User: The target is Xenopus protein S100-G: MANSPKSTLEKSIFDLVETYRKYAGDDCVLNQEELQKLAMKEFPTLCQSDEKEDIMKDVFAQMDMDGDNKVTFKEFALFYCYISISLAEMMCHCK

The starting nanobody is: QVQLQESGGGLVQPGGSLRLSCAASGTSSGHKLMGWYRQAPGKERELVASIIFGRFAMYAESVEGRFTISRDNVKNTLYLQMNSLKPEDTAMYYCRDFDTDSWGQGTQVTVSS

Predicted starting complex, target first:
Amino acid sequence: MANSPKSTLEKSIFDLVETYRKYAGDDCVLNQEELQKLAMKEFPTLCQSDEKEDIMKDVFAQMDMDGDNKVTFKEFALFYCYISISLAEMMCHCK
Amino acid sequence: QVQLQESGGGLVQPGGSLRLSCAASGTSSGHKLMGWYRQAPGKERELVASIIFGRFAMYAESVEGRFTISRDNVKNTLYLQMNSLKPEDTAMYYCRDFDTDSWGQGTQVTVSS
């Protein structure tokens, strides 16, 4: 059987992982240049500053939680979660 | 633990500006996601601005274009620049560090003619 998502959320998860892998390539981790390409292409609303290279260097350093000069999917997923949390909090006037 | 202290609130006329500050102290946490909430009397608390890694800002529609969130990494201070203030911006404003789930005590902003 094809490995096809059955729902909106399954598709969203597959798209997230597939997008990450496209930029991470064969070693499945992002270096700074790859992260910058991903952010500029996939999160254009966040990456509109003229100083984007300096910003992405700082962001890369903050995402690289264990200081190994690589951003793993785990670290990228946490960034994705921060965006999602902010969006959810702003769209929902929850108590 | 992170301790948060807001300041900069006050009484201002419609169309005016205020700059809120939130000083963070205590154990360093990296402060990866921080934000400003507000709560008017009788209403639910709402997130009006957030900033990721001190660089990527997101805004509620009601304040976009009028409010600017920023962070000074040297001072470890979060800011909210509020321009073109309206009476509906009247609220208690709180800063939050999402990483430690810490809140300040709040600072009152009152916009009245």

How does it sit?

Model: The structures, like every gain, loss or tie, are computational estimates rather than measurements. Numbering runs sequentially along each chain, not by an antibody scheme.

The binder's CDR2 lays Ile52, Phe53, Phe56 and Met58 against a largely hydrophobic, helical surface around target Phe79 and Ile83. CDR1 and CDR3 meet target Tyr82 and Ile85, while the framework reaches target Glu89 and Met90. This design is the initial reference.

User: Binder Ile52 touches target Phe79, Tyr82 and Ile83, and Ala57 grazes target Leu46. How would Ile52 to Leu with Ala57 to Tyr change the interaction?

Model: It would weaken it, as modelled. Leu52 loses target Ile83 and Tyr57 adds no real contact, suggesting that leucine's branching fits less well.

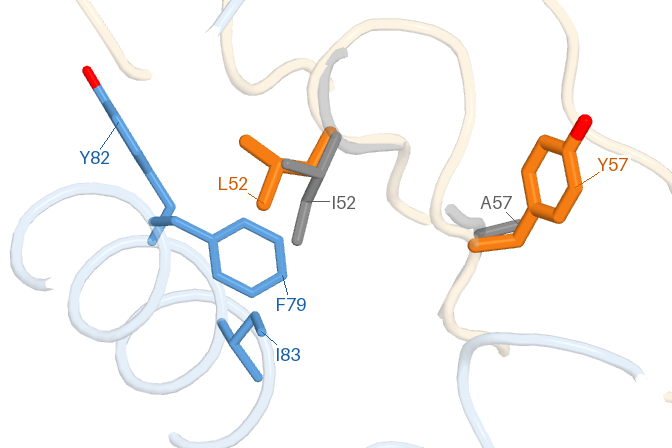
Ile52 to Leu and Ala57 to Tyr near target Phe79, Tyr82 and Ile83, with old side chains gray, new ones orange and target residues blue. In every panel, a dashed line is a polar contact in that particular model; the text counts only contacts that most of the models share.

User: Ser50 hydrogen-bonds to target Ser86, Arg55 salt-bridges to target Asp58, and Phe98 touches target Ile85. With Ser50 to Thr, Arg55 to His and Phe98 to Trp, should we expect improvement?

Model: No, expect no meaningful change, so the reference stays. Thr50 keeps the hydrogen bond, His55 forms one with target Asp58, and Trp98 retains target Ile85. Each seems an adequate substitute.

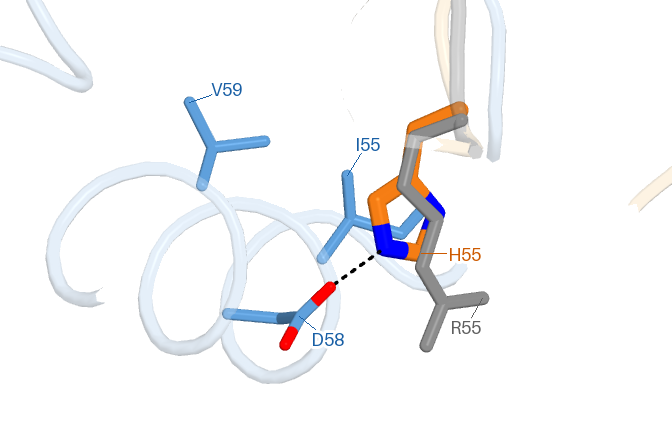
Arg55 to His beside target Ile55, Asp58 and Val59.

User: Tyr59 grazes target Met90, Arg96 grazes target Glu89, and Phe98 meets target Ile85. Is the variant with Tyr59 to Ile, Arg96 to Asn and Phe98 to Ala predicted to bind more strongly?

Model: Yes, it appears to, and it becomes the reference. Ile59 only brushes target Gln48 and Met90, while Asn96 and Ala98 make no lasting contact. The contacts don't explain the gain.

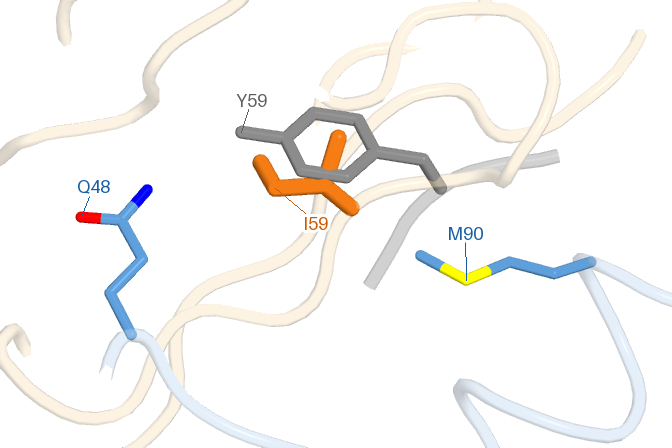
Tyr59 to Ile beside target Gln48 and Met90.

User: Leu33 rests against target Tyr82 and Ile85, and Ile59 brushes target Gln48 and Met90. How does Leu33 to Ile with Ile59 to Val stack up against the reference?

Model: Far behind in the predictions, with no reliable placement. Both replacements stay hydrophobic, so shape may matter at one or both positions.

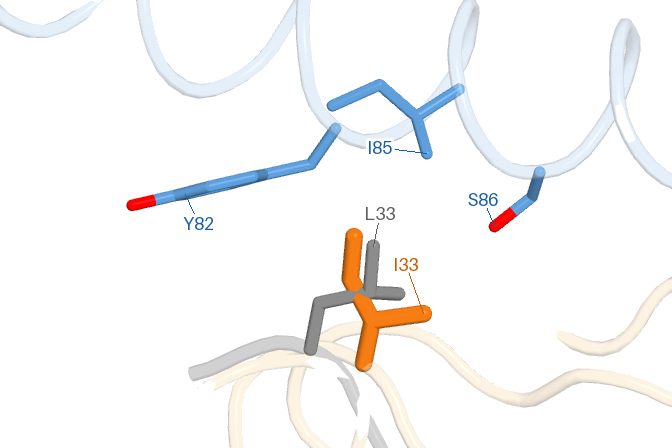
Leu33 to Ile beside target Tyr82, Ile85 and Ser86.

User: Ser50 bonds to target Ser86, and Phe56 now nestles among target Leu46, Cys47, Ile55, Met56, Phe79 and Ile83. What would Ser50 to Thr with Phe56 to Glu do to the interaction?

Model: It would weaken it greatly, by prediction, leaving the pose uncertain. Thr50 is tolerated in trial 2, so a charge in Phe56's hydrophobic pocket is the likelier cause.

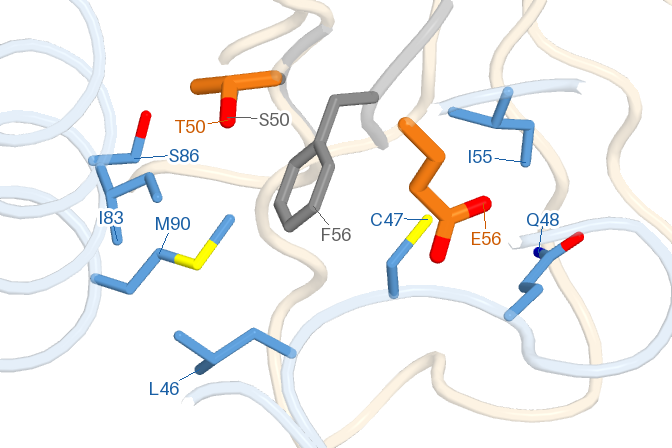
Phe56 to Glu and Ser50 to Thr, overlaid on the reference pose, near target Leu46, Ile55 and Ser86.

User: Lys32 touches target Tyr82, Arg55 pairs with target Asp58, and Met58 meets target Ile83, Ser86 and Leu87. Should Lys32 to Phe, Arg55 to Asn and Met58 to Trp improve the binder?

Model: No, expect a steep decline, with no trustworthy pose. Asparagine cannot form the salt bridge, and either new ring might crowd the interface.

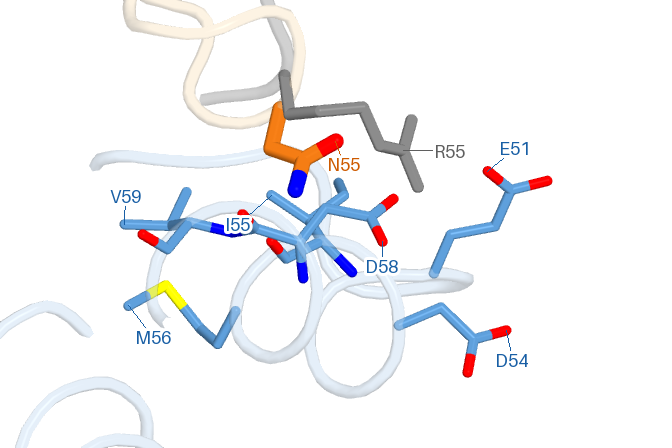
Arg55 to Asn, overlaid on the reference pose, near target Ile55, Asp58 and Val59.

User: Ile52, Phe53 and Phe56 surround target Phe79, and Ile59 grazes target Met90. Is Ile52 to Thr, Phe53 to Pro, Phe56 to Leu and Ile59 to Ser predicted to bind more strongly?

Model: No, it appears to bind far more weakly, and its placement is doubtful. Removing both rings probably costs hydrophobic contact, and proline may distort the loop.

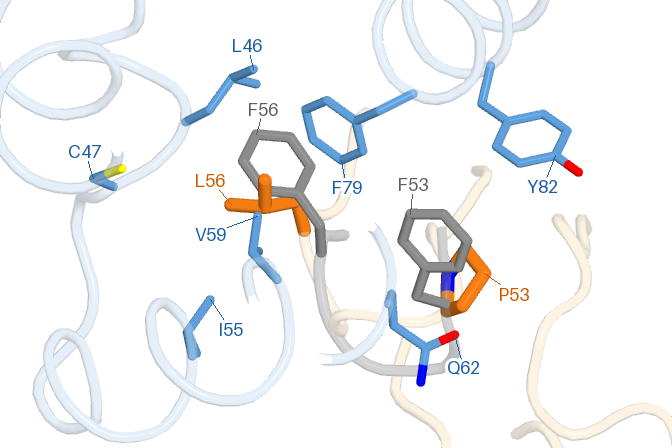
Phe56 to Leu and Phe53 to Pro near target Leu46, Gln62 and Phe79.

User: Ser50 bonds to target Ser86, and Ile52 covers target Phe79, Tyr82 and Ile83. Where does Ser50 to Gly with Ile52 to Val stand against the reference?

Model: Far behind, as computed, with no dependable pose. Losing a hydroxyl and shortening its hydrophobic neighbour may leave the interface underfilled.

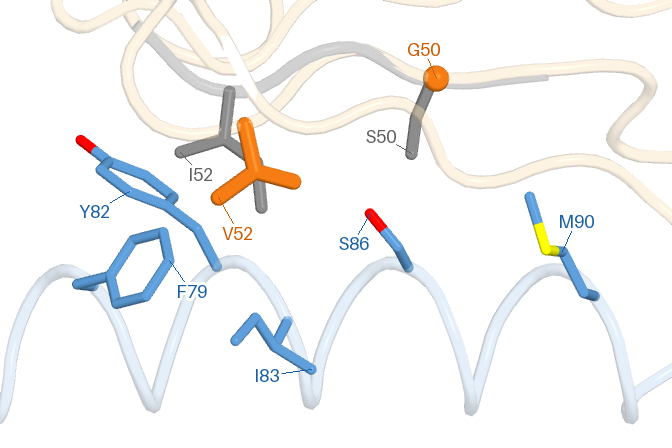
Ile52 to Val and Ser50 to Gly, overlaid on the reference pose, near target Phe79, Ile83 and Ser86.

User: Ser50 meets target Ser86, Ile52 and Phe53 share target Phe79, and Arg55 pairs with target Asp58. How would Ser50 to Arg, Ile52 to Val, Phe53 to Ile and Arg55 to Asn change the interaction?

Model: The prediction is that it would weaken. Arg50 gains a salt bridge to target Glu89, but Val52 loses target Phe79, Ile53 loses target Met63, and Asn55 holds target Asp58 only by a backbone hydrogen bond. The losses apparently outweigh the gain.

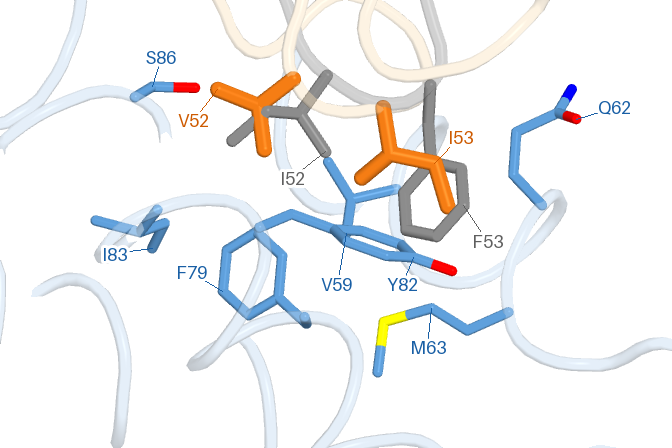
Phe53 to Ile and Ile52 to Val near target Met63, Phe79 and Tyr82.

User: Lys32, Leu33 and Ile52 touch target Tyr82, and Phe56 fills the pocket by target Leu46. Should we expect improvement from Lys32 to Arg, Leu33 to Val, Ile52 to Thr and Phe56 to Val?

Model: No, expect a large decline, with the docking unresolved. Shrinking several hydrophobic side chains plausibly leaves gaps.

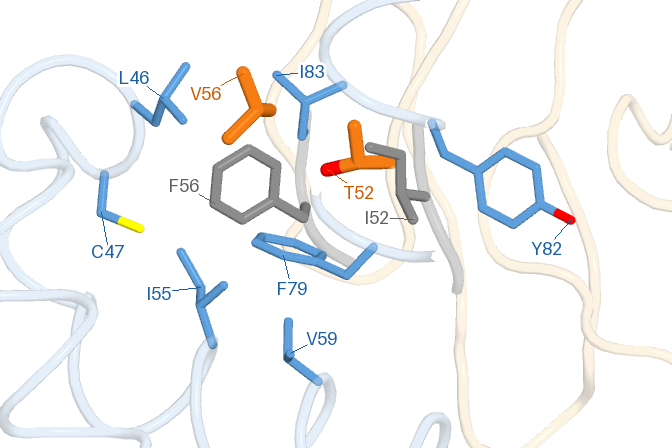
Phe56 to Val and Ile52 to Thr near target Leu46, Phe79 and Ile83.

User: Lys32 meets target Tyr82, Phe53 touches target Val59, Gln62, Met63 and Phe79, and Ala57 skims target Leu46 and Cys47. Is stronger binding predicted for Lys32 to Phe, Phe53 to Leu and Ala57 to Pro?

Model: No, it appears much weaker, without a settled pose. The lost ring at 53, added ring at 32 or backbone-restricting proline could each contribute.

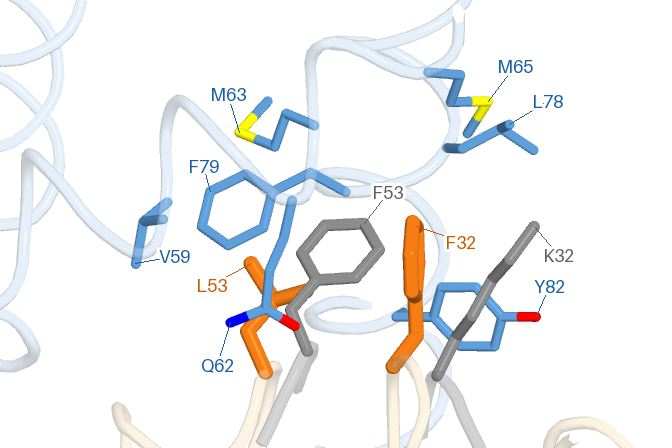
Phe53 to Leu and Lys32 to Phe near target Met63, Phe79 and Tyr82.

User: Ser50 and Asp99 hydrogen-bond to target Ser86 and Tyr82 respectively, and Phe53 leans on target Val59. How does Ser50 to Thr, Phe53 to Leu and Asp99 to Ile compare with the reference?

Model: It is predicted to trail. Thr50 keeps its bond, but Leu53 trades target Val59 for Tyr82, and Ile99 touches that tyrosine without hydrogen-bonding. Either loss could matter.

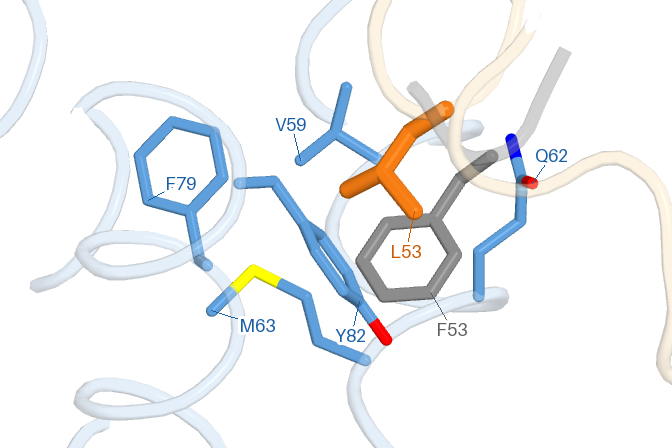
Phe53 to Leu near target Val59, Gln62 and Tyr82.

User: Met58 touches target Ile83, Ser86 and Leu87, while Ala98 has no stable contact. What would Met58 to Ile with Ala98 to Phe do to the interaction?

Model: It would strengthen it, as modelled, making this the reference. Ile58 exchanges target Leu87 for Met90, and the restored Phe98 regains target Ile85. Either may improve the hydrophobic fit.

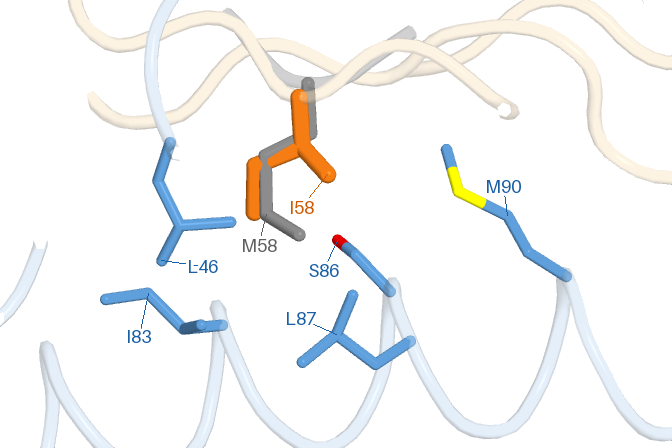
Met58 to Ile near target Ile83, Leu87 and Met90.

User: Ser50 bonds to target Ser86, while Ile52 and Phe56 share target Phe79 and Ile83. Should Ser50 to Thr, Ile52 to Leu and Phe56 to Gln improve the binder?

Model: No, expect a sharp decline. Thr50 keeps its bond, but Leu52 again loses target Ile83. Gln56 hydrogen-bonds to target Leu46's backbone and abandons the rest of the pocket, probably a poor exchange.

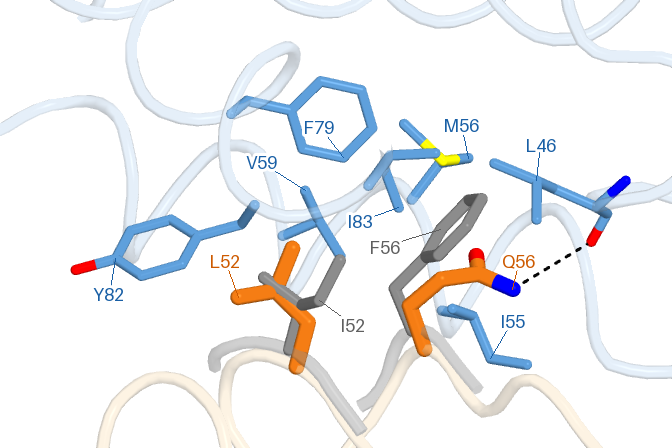
Phe56 to Gln and Ile52 to Leu near target Leu46, Phe79 and Ile83.

User: Ser29 and His31 make no lasting contact, Lys32 touches target Tyr82, and Phe53 reaches target Met63. Is Ser29 to Phe, His31 to Asp, Lys32 to Asn and Phe53 to Tyr predicted to bind more strongly?

Model: Yes, it appears to, and it becomes the reference. Asn32 adds a hydrogen bond to target Tyr82, and Tyr53 trades target Met63 for Tyr82, while Phe29 and Asp31 stay clear. A firmer hold on that tyrosine may explain it.

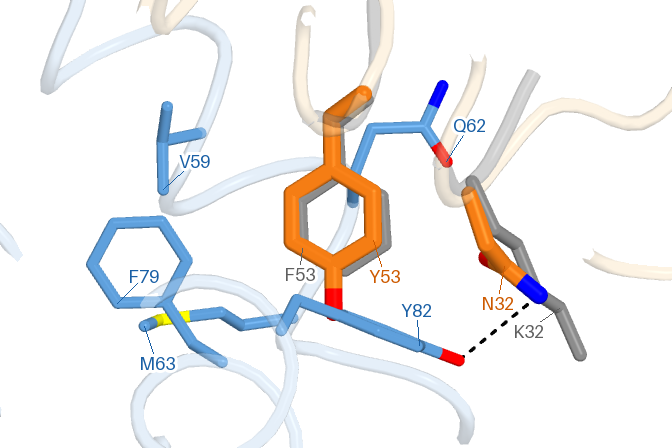
Phe53 to Tyr and Lys32 to Asn near target Met63, Phe79 and Tyr82.

User: Asn32 and Tyr53 meet target Tyr82, Ile58 touches target Met90, and Ile59 grazes it. How does Asn32 to Phe, Tyr53 to Phe, Ile58 to Met and Ile59 to Tyr stack up?

Model: Far behind the reference, by prediction. Phe32 cannot hydrogen-bond to target Tyr82, Phe53 leaves it, and binder Met58 and Ala60 lose target Met90. Both losses may count.

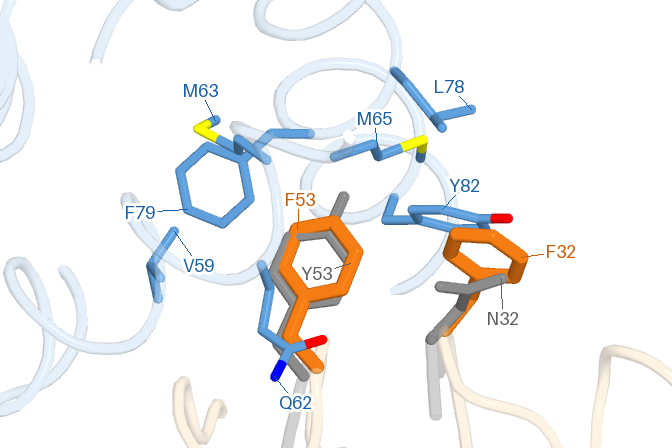
Tyr53 to Phe and Asn32 to Phe near target Met63, Phe79 and Tyr82.

User: Ile52 touches target Ile83, Ile58 meets target Met90, and Ile59 skims it. How would Ile52 to Leu, Ile58 to Met and Ile59 to Tyr change the interaction?

Model: It is expected to weaken greatly. Leu52 loses target Ile83, Tyr53 leaves target Tyr82, and Met58 and Ala60 lose target Met90. Together with trial 16, this suggests that one or both isoleucines at 58 and 59 matter.

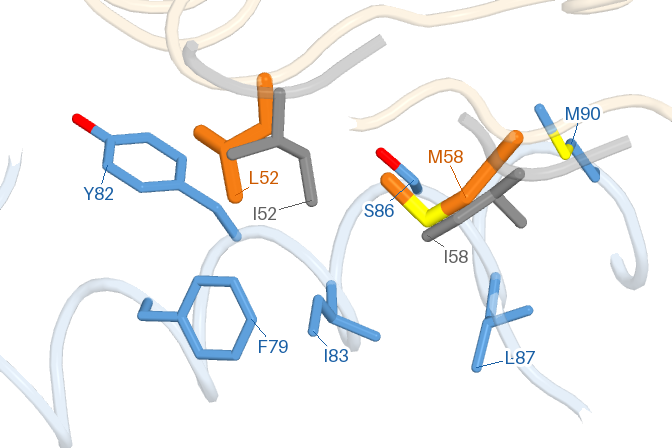
Ile58 to Met and Ile52 to Leu near target Phe79, Ile83 and Met90.

User: Which design comes out best?

Model: Trial 15's, predicted to bind far better than the start, with a confidently modelled interface. It carries Ser29 to Phe, His31 to Asp, Lys32 to Asn, Phe53 to Tyr, Met58 to Ile, Tyr59 to Ile and Arg96 to Asn.

Its sequence is: QVQLQESGGGLVQPGGSLRLSCAASGTSFGDNLMGWYRQAPGKERELVASIIYGRFAIIAESVEGRFTISRDNVKNTLYLQMNSLKPEDTAMYYCNDFDTDSWGQGTQVTVSS

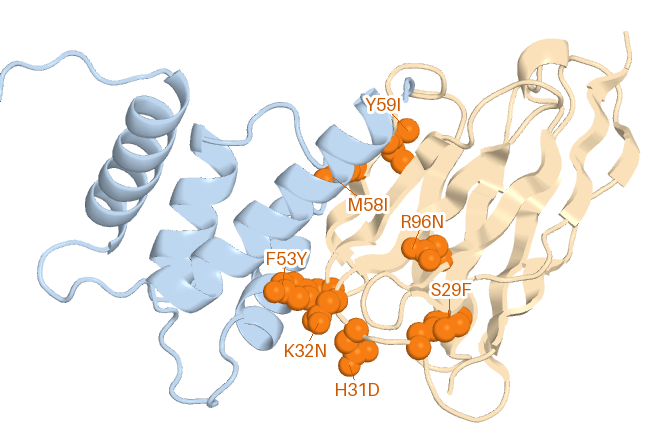
The final complex, target pale blue and binder pale orange, with side chains differing from the start as orange spheres.

User: What does this target want from a binder?

Model: The predictions favor a hydrophobic CDR2 around target Phe79 and Ile83: isoleucine at 52, an aromatic ring at 53 and phenylalanine at 56. They also favor isoleucines at 58 and 59 near target Met90, and Leu33 against target Tyr82 and Ile85.

Around this core they favor polar partners: Asn32 for target Tyr82, serine or threonine at 50 for target Ser86, and arginine or histidine at 55 for target Asp58. Position 98 looks permissive.

Since replacements always come in groups, each preference is an inference. The predictions disfavor smaller or polar side chains at 56, leucine, valine or threonine at 52, losing the ring at 53, phenylalanine at 32, and proline within CDR2.